# Fitting a minibinder to the charged surface of UBC9

This site on the SUMO-conjugating enzyme UBC9 mixes arginines and acidic residues with exposed tyrosines, prolines and aliphatic side chains. A binder must cover the nonpolar patches while compensating charged groups for the water they lose.

Target sequence: MSGIAVFRLAEERKAWRKDHPLGFVAKPAKESDGTLNLFKWTCAVPGKKGTIWEGGLYKINVYFNDDYPSTPPVCKFDPPVYHPNVYYSGRICLSILNEELGWKSSISLREILIGIQDFLDDPNPEDPAQDDAYLAYVRNRAAYEERVRRDAQTIFCPDRILEQMKDE

Starting minibinder, 86 residues: MSLKDKFNLENIRKDIEFIKKLIEEAKDPKLFEEWLKKPPGQEEDMKKFGIGADQLVAYLEEKLKVLEELEKKVEEEEGGEEDEEQ

Predicted starting complex, target first:
Amino acid sequence: MSGIAVFRLAEERKAWRKDHPLGFVAKPAKESDGTLNLFKWTCAVPGKKGTIWEGGLYKINVYFNDDYPSTPPVCKFDPPVYHPNVYYSGRICLSILNEELGWKSSISLREILIGIQDFLDDPNPEDPAQDDAYLAYVRNRAAYEERVRRDAQTIFCPDRILEQMKDE
Amino acid sequence: MSLKDKFNLENIRKDIEFIKKLIEEAKDPKLFEEWLKKPPGQEEDMKKFGIGADQLVAYLEEKLKVLEELEKKVEEEEGGEEDEEQ
Repeated sequence: MSGIAVFRLAEERKAWRKDHPLGFVAKPAKESDGTLNLFKWTCAVPGKKGTIWEGGLYKINVYFNDDYPSTPPVCKFDPPVYHPNVYYSGRICLSILNEELGWKSSISLREILIGIQDFLDDPNPEDPAQDDAYLAYVRNRAAYEERVRRDAQTIFCPDRILEQMKDE
Repeated sequence: MSLKDKFNLENIRKDIEFIKKLIEEAKDPKLFEEWLKKPPGQEEDMKKFGIGADQLVAYLEEKLKVLEELEKKVEEEEGGEEDEEQ
């Protein structure tokens, strides 16, 4: 058990409650007995204005481990997002979330969520995680973009996502 | 702006067909095993999070339900406009 992880997550919660970007959501998950689990957060990022993701709200489950902040959390879209670098599990393949690449212990939850928002409109075709989104992105970009815009208004409609998060 | 102006019915139907096909592949053990190997890393990721064919199908069926409801709404809007011309 790591007192460092608990202390850091308590400070992240305090910082988030004091100030966070408009439209972003981040809160520790509520267990069935009503207690808060600081090691699992229910988060959401809005699609960035001016991109094909605009208008959608993308729910992210963030799982911290006892080695945090030495190791990054695991971040998963729920529901999974149609994106070349998101596994079908919803897991986000992003360098700042990879211990061997860009993770640094100084990276805050705020920076992670902003980074995920930016990640949506910056696919990396060199590192596919989801075959159908990847193939559309490289071979039929217009169809890929239409699907993203449609999903933003349907699957990821903010009212639908916020209702899903209401019990979490 | 009307639903038919926002959403392309032909593309909705193509996506519905694709999702139905993926659901059938996920239910076939041989095809699911092949599917798990593409792209690299998917099999390890799904095993790590305890996600098997049943969970994938559940996600896909939820997406299908959303798309089929949209299809129905767009079809009803187009059908209503045709009826009004008479």

The structures and binding effects described here, however plausible, are computed predictions rather than measurements. Each variant is compared with the parent sequence, meaning the best design so far, and every mutation is in the binder.

## Phenylalanine 7 to tyrosine, glutamine 42 to tyrosine

Q: True or false: these two mutations together would boost predicted affinity.

A: False; predicted affinity falls sharply. In the parent sequence, loop residue Phe7 rests against the target's Arg150 and Gln153, and Gln42 in helix 3 against its Tyr88. The variant has no reliable bound arrangement, and neither mutation can be blamed alone.

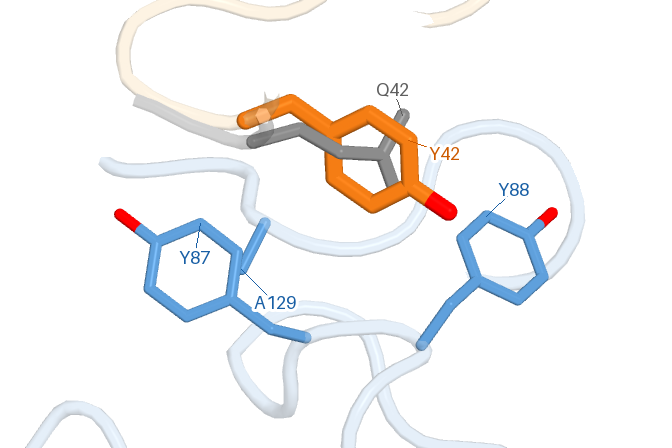
Glutamine 42 to tyrosine, overlaid on the parent's pose near Tyr87, Tyr88 and Ala129, with the old side chain gray, the new orange and target residues blue. Each close-up shows one of several predicted models, with close polar atoms joined by dashes; only those that persist from model to model count as bonds in the text.

## Proline 39 to asparagine

Q: How would you describe the impact of proline 39 to asparagine on binding?

A: Positive, as modelled, and this variant becomes the parent sequence. The loop proline lies against the target's Pro128 and Ala129, whereas asparagine only grazes its Asp131. Elsewhere, binder Asp15 gains a salt bridge to target Arg147 and binder Gln42 a hydrogen bond to the target's Tyr88 backbone, though binder Phe49 leaves target Lys76. A more flexible loop may let other residues settle better.

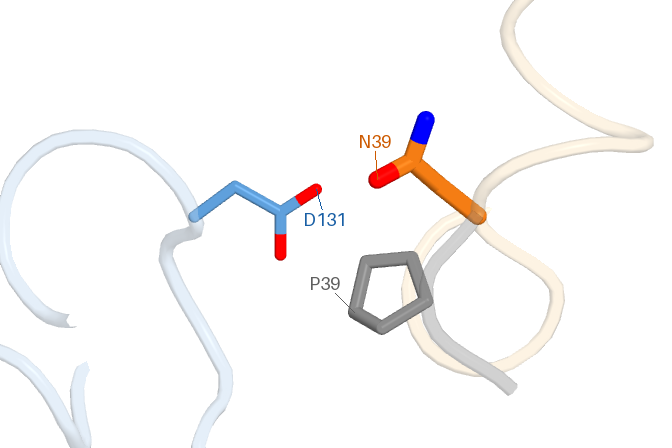
Proline 39 to asparagine near target Asp131, with the old binder overlaid on the new pose.

## Lysine 63 to histidine

Q: Suppose lysine 63 were changed to histidine. Would this be a poorer binder?

A: No, a better one by prediction, and histidine is carried forward. Both side chains reach from helix 4 to the target's Ile155, but lysine also puts a positive charge near its Arg147. Mostly neutral histidine plausibly eases that repulsion while still suiting polar surroundings.

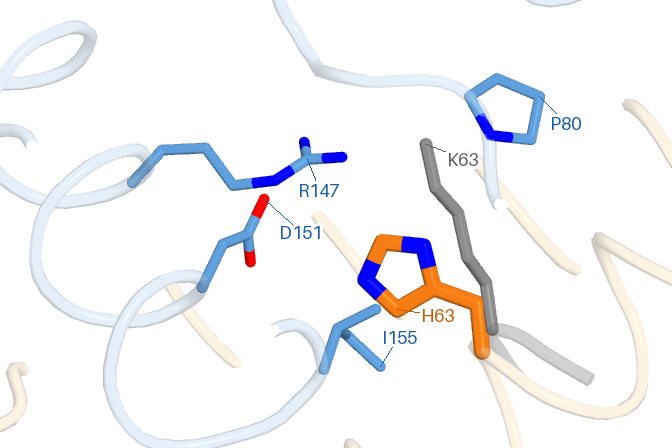
Lysine 63 to histidine among target Pro80, Arg147, Asp151 and Ile155.

## Asparagine 39 to aspartate, glutamine 42 to asparagine

Q: Does this pair give better affinity than the parent sequence has?

A: No, about equal predicted affinity, so the parent sequence stays. Binder Asp39 brings a like charge near target Asp131, while the shorter amide at 42 keeps the hydrogen bonds to the target backbone at Tyr88 and Ala129. Binder Phe49 regains target Lys76, perhaps offsetting some repulsion.

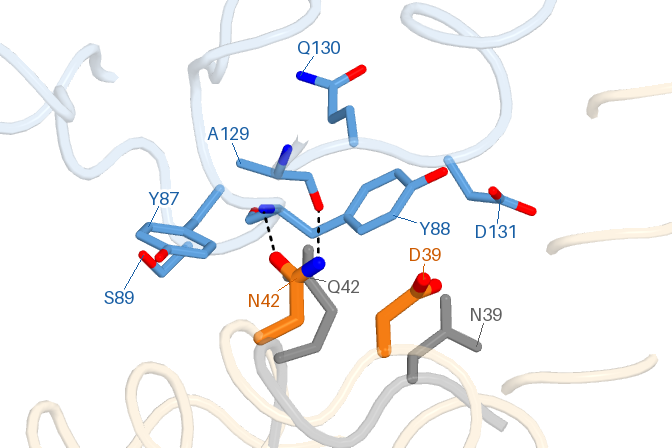
Asparagine 39 to aspartate and glutamine 42 to asparagine near target Tyr88, Ala129 and Asp131.

## Lysine 6 to glutamate, aspartate 15 to leucine

Q: Characterise the binding outcome of these two mutations.

A: Severely impaired binding is predicted, with no dependable placement on the target. In the parent sequence, loop residue Lys6 hydrogen-bonds to target Gln153, and Asp15 in helix 1 forms a salt bridge with target Arg150. Leucine cannot make that bridge, though the charge reversal at 6 may also contribute.

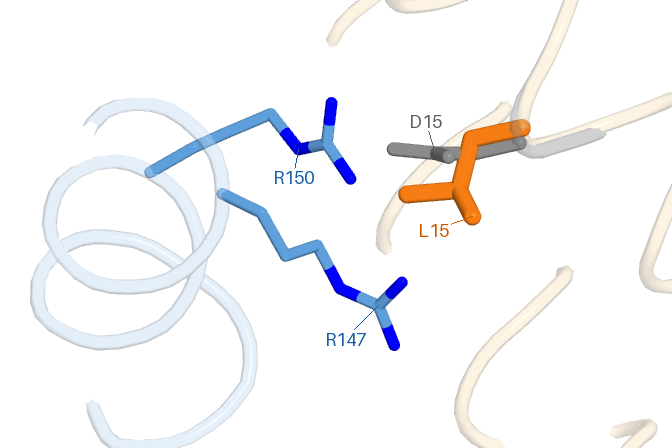
Aspartate 15 to leucine, overlaid on the parent's pose near target Arg147 and Arg150.

## Phenylalanine 7 to glutamate, tyrosine 59 to phenylalanine

Q: True or false: this combination would raise affinity for the target.

A: False; computed affinity drops steeply, and the binder's position becomes uncertain. Binder position 7 loses the ring that meets target Arg150 and Gln153. Binder Tyr59, which touches target Pro80 from helix 4, loses only its hydroxyl. This variant cannot separate the two effects.

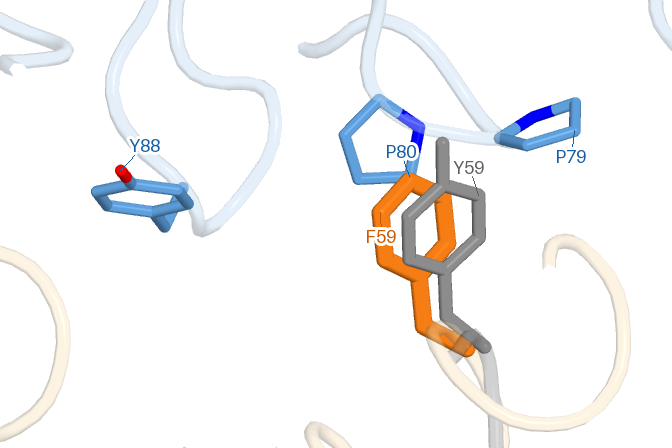
Tyrosine 59 to phenylalanine, overlaid on the parent's pose near target Pro79, Pro80 and Tyr88.

## Phenylalanine 7 to glutamate

Q: How would you describe the impact of phenylalanine 7 to glutamate alone?

A: Strongly negative in the prediction, again without a trustworthy complex. This mutation is thus damaging without any change at 59. Although glutamate could in principle pair with target Arg150, it lacks the flat packing face and may be repelled by target Glu146.

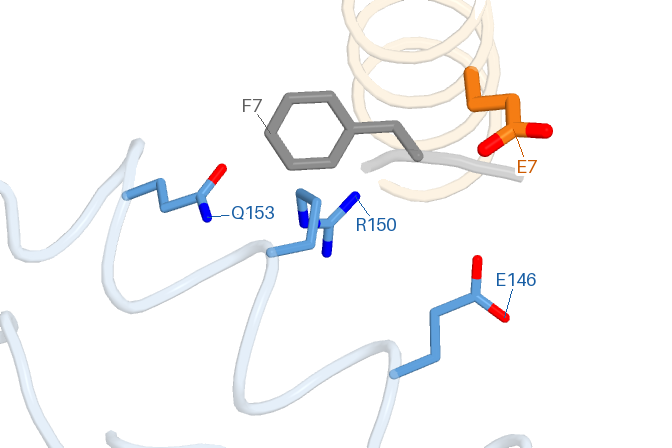
Phenylalanine 7 to glutamate beside target Glu146, Arg150 and Gln153.

## Aspartate 45 to glutamine

Q: Suppose aspartate 45 were changed to glutamine. Would the binder become poorer?

A: Yes, a far poorer one is expected. From helix 3, Asp45 contacts the target's Tyr87, hydrogen-bonds to its Ser89 and forms a salt bridge with its Arg91. Glutamine keeps Tyr87 but loses Ser89 and offers Arg91 only a hydrogen bond. This target loop apparently prefers a short, charged partner.

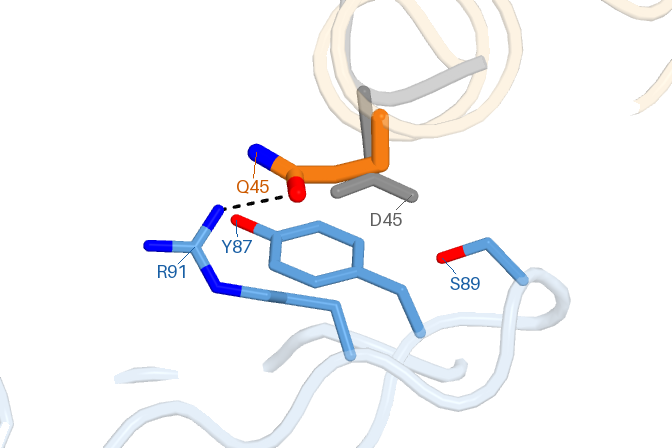
Aspartate 45 to glutamine beside target Tyr87, Ser89 and Arg91.

## Glutamate 62 to arginine

Q: Does glutamate 62 to arginine improve on the parent sequence's affinity?

A: No, predicted affinity is poorer. This helix 4 residue swaps a salt bridge with target Arg160 for one with target Asp78. Binder Asn11 and Leu67 also lose contact with target Glu146 and Arg150, respectively. The new bridge seems not to repay those losses.

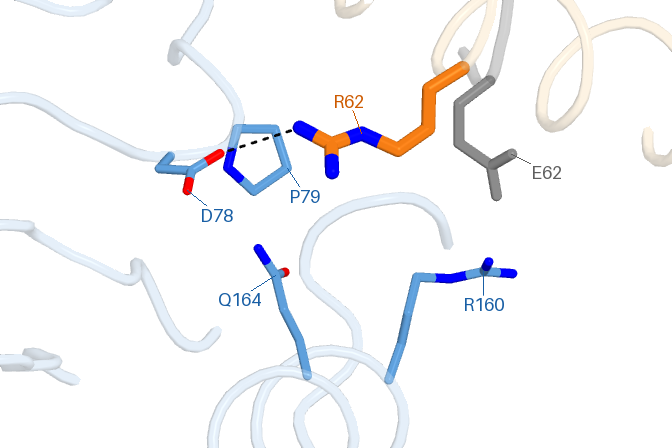
Glutamate 62 to arginine among target Asp78, Pro79, Arg160 and Gln164.

## Isoleucine 12 to glutamine

Q: Characterise the binding outcome of isoleucine 12 to glutamine.

A: Impaired binding, as computed. Ile12 in helix 1 only brushes target Arg150, while glutamine hydrogen-bonds to target Asn140. However, binder Phe7, Asn11 and Asp15 lose packing against target Gln153, Glu146 and Arg150, respectively, suggesting that the new bond comes at its neighbours' expense.

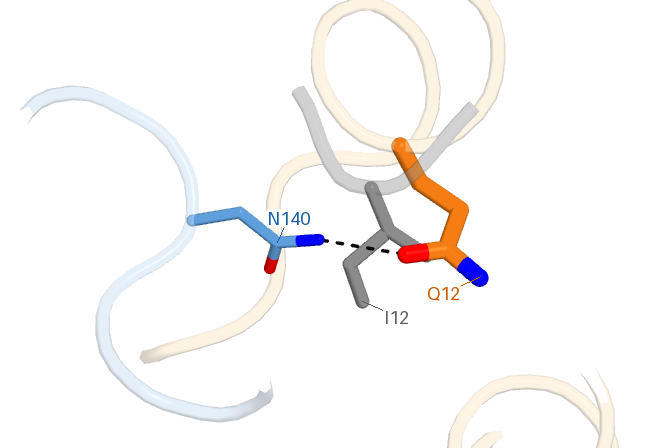
Isoleucine 12 to glutamine near target Asn140, with the old binder overlaid on the new pose.

## Aspartate 15 to serine

Q: True or false: aspartate 15 to serine would boost affinity.

A: False; modelled affinity goes down greatly. Serine hydrogen-bonds to target Arg150 but gives up aspartate's salt bridge and packing there. As at binder position 45, a neutral hydrogen bond appears a poor substitute for a charge pair.

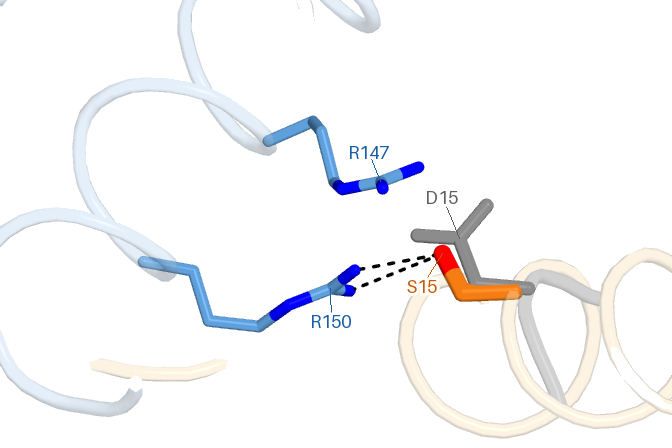
Aspartate 15 to serine beside target Arg147 and Arg150.

## Phenylalanine 7 to aspartate

Q: How would you describe the effect of phenylalanine 7 to aspartate?

A: Very negative, by prediction. No convincing complex emerges, so the new contacts are unknown. A small carboxylate presumably cannot cover target Arg150 and Gln153 as the ring does.

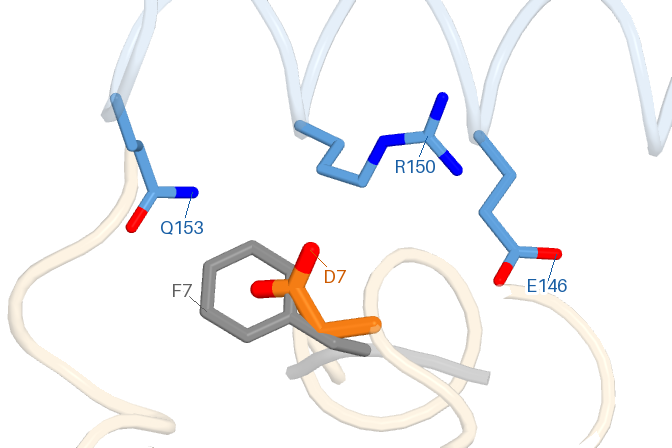
Phenylalanine 7 to aspartate, overlaid on the parent's pose near target Glu146, Arg150 and Gln153.

## Asparagine 8 to histidine, aspartate 15 to threonine

Q: Suppose both mutations were present. Would this be a poorer binder?

A: Yes, much poorer as modelled, with no reliable placement. In the parent sequence, loop residue Asn8 hydrogen-bonds to target Glu146 through its backbone, which histidine could in principle also do. Threonine removes the charge facing target Arg150, a likely cost given the serine result, though the effects are not separated.

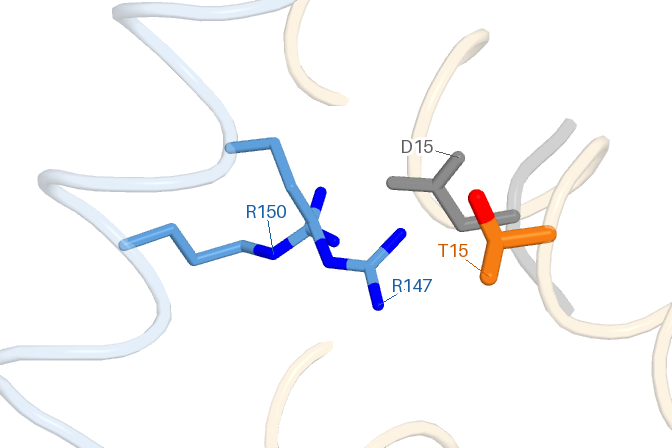
Aspartate 15 to threonine, overlaid on the parent's pose near target Arg147 and Arg150.

## Phenylalanine 7 to glutamine

Q: Does phenylalanine 7 to glutamine give better affinity than the parent sequence has?

A: No, far poorer predicted affinity, and the bound geometry is uncertain. Glutamine is neutral, so negative charge cannot explain every loss at this position. The target's Arg150 and Gln153 seem to favor a nonpolar ring.

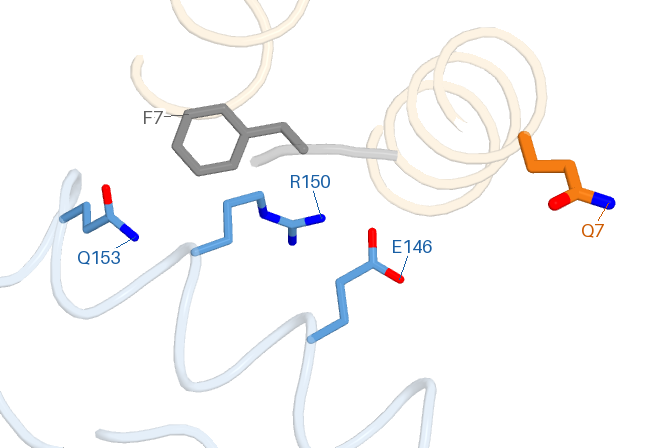
Phenylalanine 7 to glutamine, overlaid on the parent's pose near target Glu146, Arg150 and Gln153.

## Histidine 63 to isoleucine

Q: Characterise the binding outcome of histidine 63 to isoleucine.

A: Greatly impaired binding is expected. Isoleucine still touches target Ile155, but binder Asn8 loses its bond to target Glu146, and binder Asp15 and Leu67 their packing against target Arg150. Neutrality at 63 is evidently not enough; histidine's flat shape or polarity may matter too.

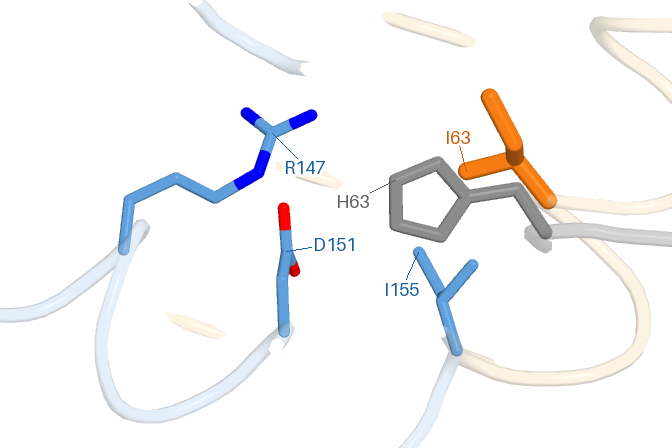
Histidine 63 to isoleucine beside target Arg147, Asp151 and Ile155.

## Phenylalanine 49 to tyrosine, leucine 67 to phenylalanine

Q: True or false: these mutations together would increase affinity.

A: True, predicted affinity goes up, and both join the parent sequence. Tyr49 in helix 3 keeps phenylalanine's contacts with target Val74 and Arg91. In helix 4, Phe67 exchanges leucine's contact with target Arg150 for Arg147 and Ile155, and binder Asp15 likewise moves its packing to Arg147. The larger ring may fill this patch better, but neither mutation is tested alone.

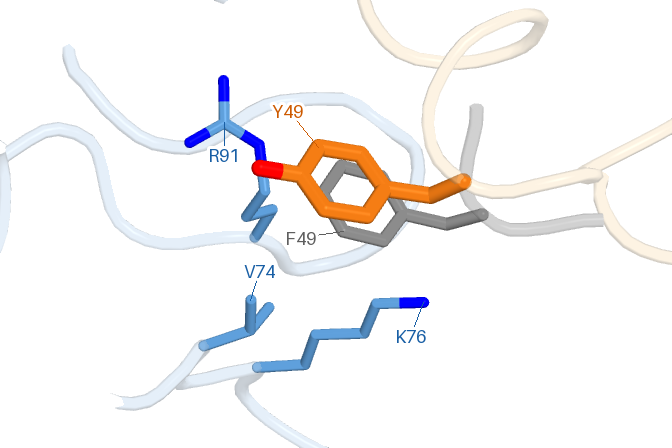
Phenylalanine 49 to tyrosine beside target Val74, Lys76 and Arg91.

## Valine 66 to isoleucine

Q: How would you describe the impact of valine 66 to isoleucine?

A: Negligible, as computed, so valine stays. Both residues lie against target Thr154 and Ile155 from helix 4, and the extra carbon finds no new partner.

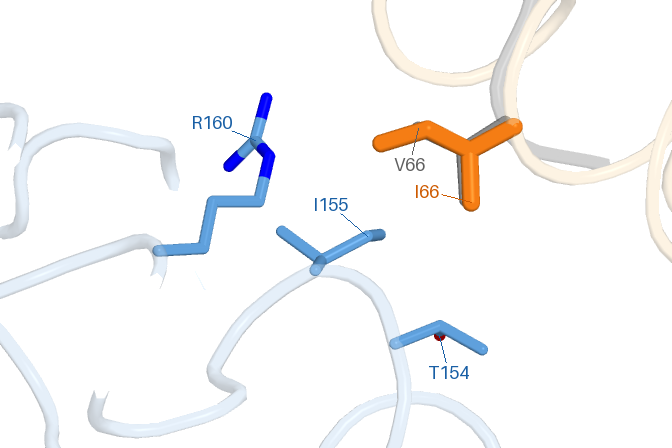
Valine 66 to isoleucine beside target Thr154, Ile155 and Arg160.

## Leucine 70 to tryptophan

Q: Suppose leucine 70 were changed to tryptophan. Would the binder become poorer?

A: Yes, far poorer in the prediction. This helix 4 residue leaves target Arg150 for Ala143 and Glu146, and the whole binder shifts. Despite new contacts, including a salt bridge from binder Asp15 to target Arg139, binder Phe7 and Ile12 lose Arg150 and binder Asn8 loses Glu146. The indole is probably too bulky for the original fit.

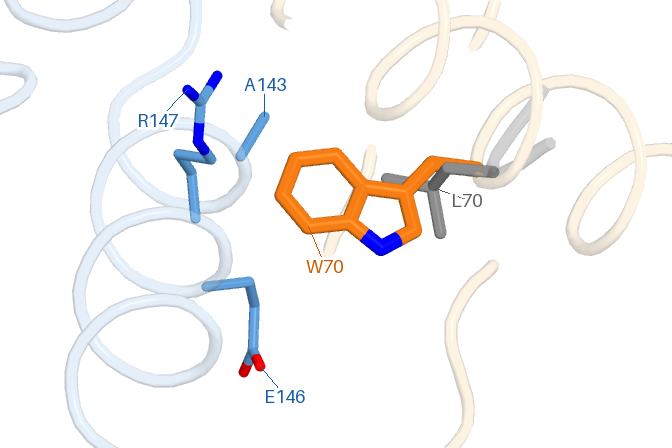
Leucine 70 to tryptophan near target Ala143, Glu146 and Arg147, with the old binder overlaid on the new pose.

## What this target wants from a binder

The best design, predicted to bind far better than the start, combines proline 39 to asparagine, lysine 63 to histidine, phenylalanine 49 to tyrosine and leucine 67 to phenylalanine.

Final sequence: MSLKDKFNLENIRKDIEFIKKLIEEAKDPKLFEEWLKKNPGQEEDMKKYGIGADQLVAYLEEHLKVFEELEKKVEEEEGGEEDEEQ

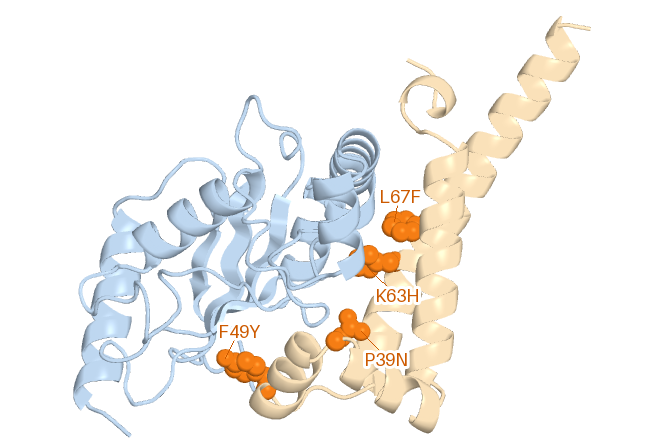
The whole final complex, with the target pale blue, the binder pale orange and side chains that differ from the start as orange spheres.

The predictions favor acidic binder residues facing the target's arginines: Asp15 with Arg147 and Arg150, Asp45 with Arg91, and Glu62 with Arg160. They also favor nonpolar cover, with binder Phe7 and Leu70 on target Arg150, valine or isoleucine at 66 on target Ile155, and the binder's Tyr49 and Phe67 taken together.

Histidine is preferred at binder position 63, where it touches target Ile155 and, in the final complex, hydrogen-bonds to the target's Pro80 backbone. Asparagine outranks proline at 39, with a nearby amide at 42 bonding to the target backbone.

The predictions disfavor neutralising or reversing the three acids, more polar replacements at 7 or 12, lysine or isoleucine at 63, and tryptophan's bulk at 70. A new hydrogen bond or salt bridge appears to be a poor trade when it loosens the packing around target Arg150.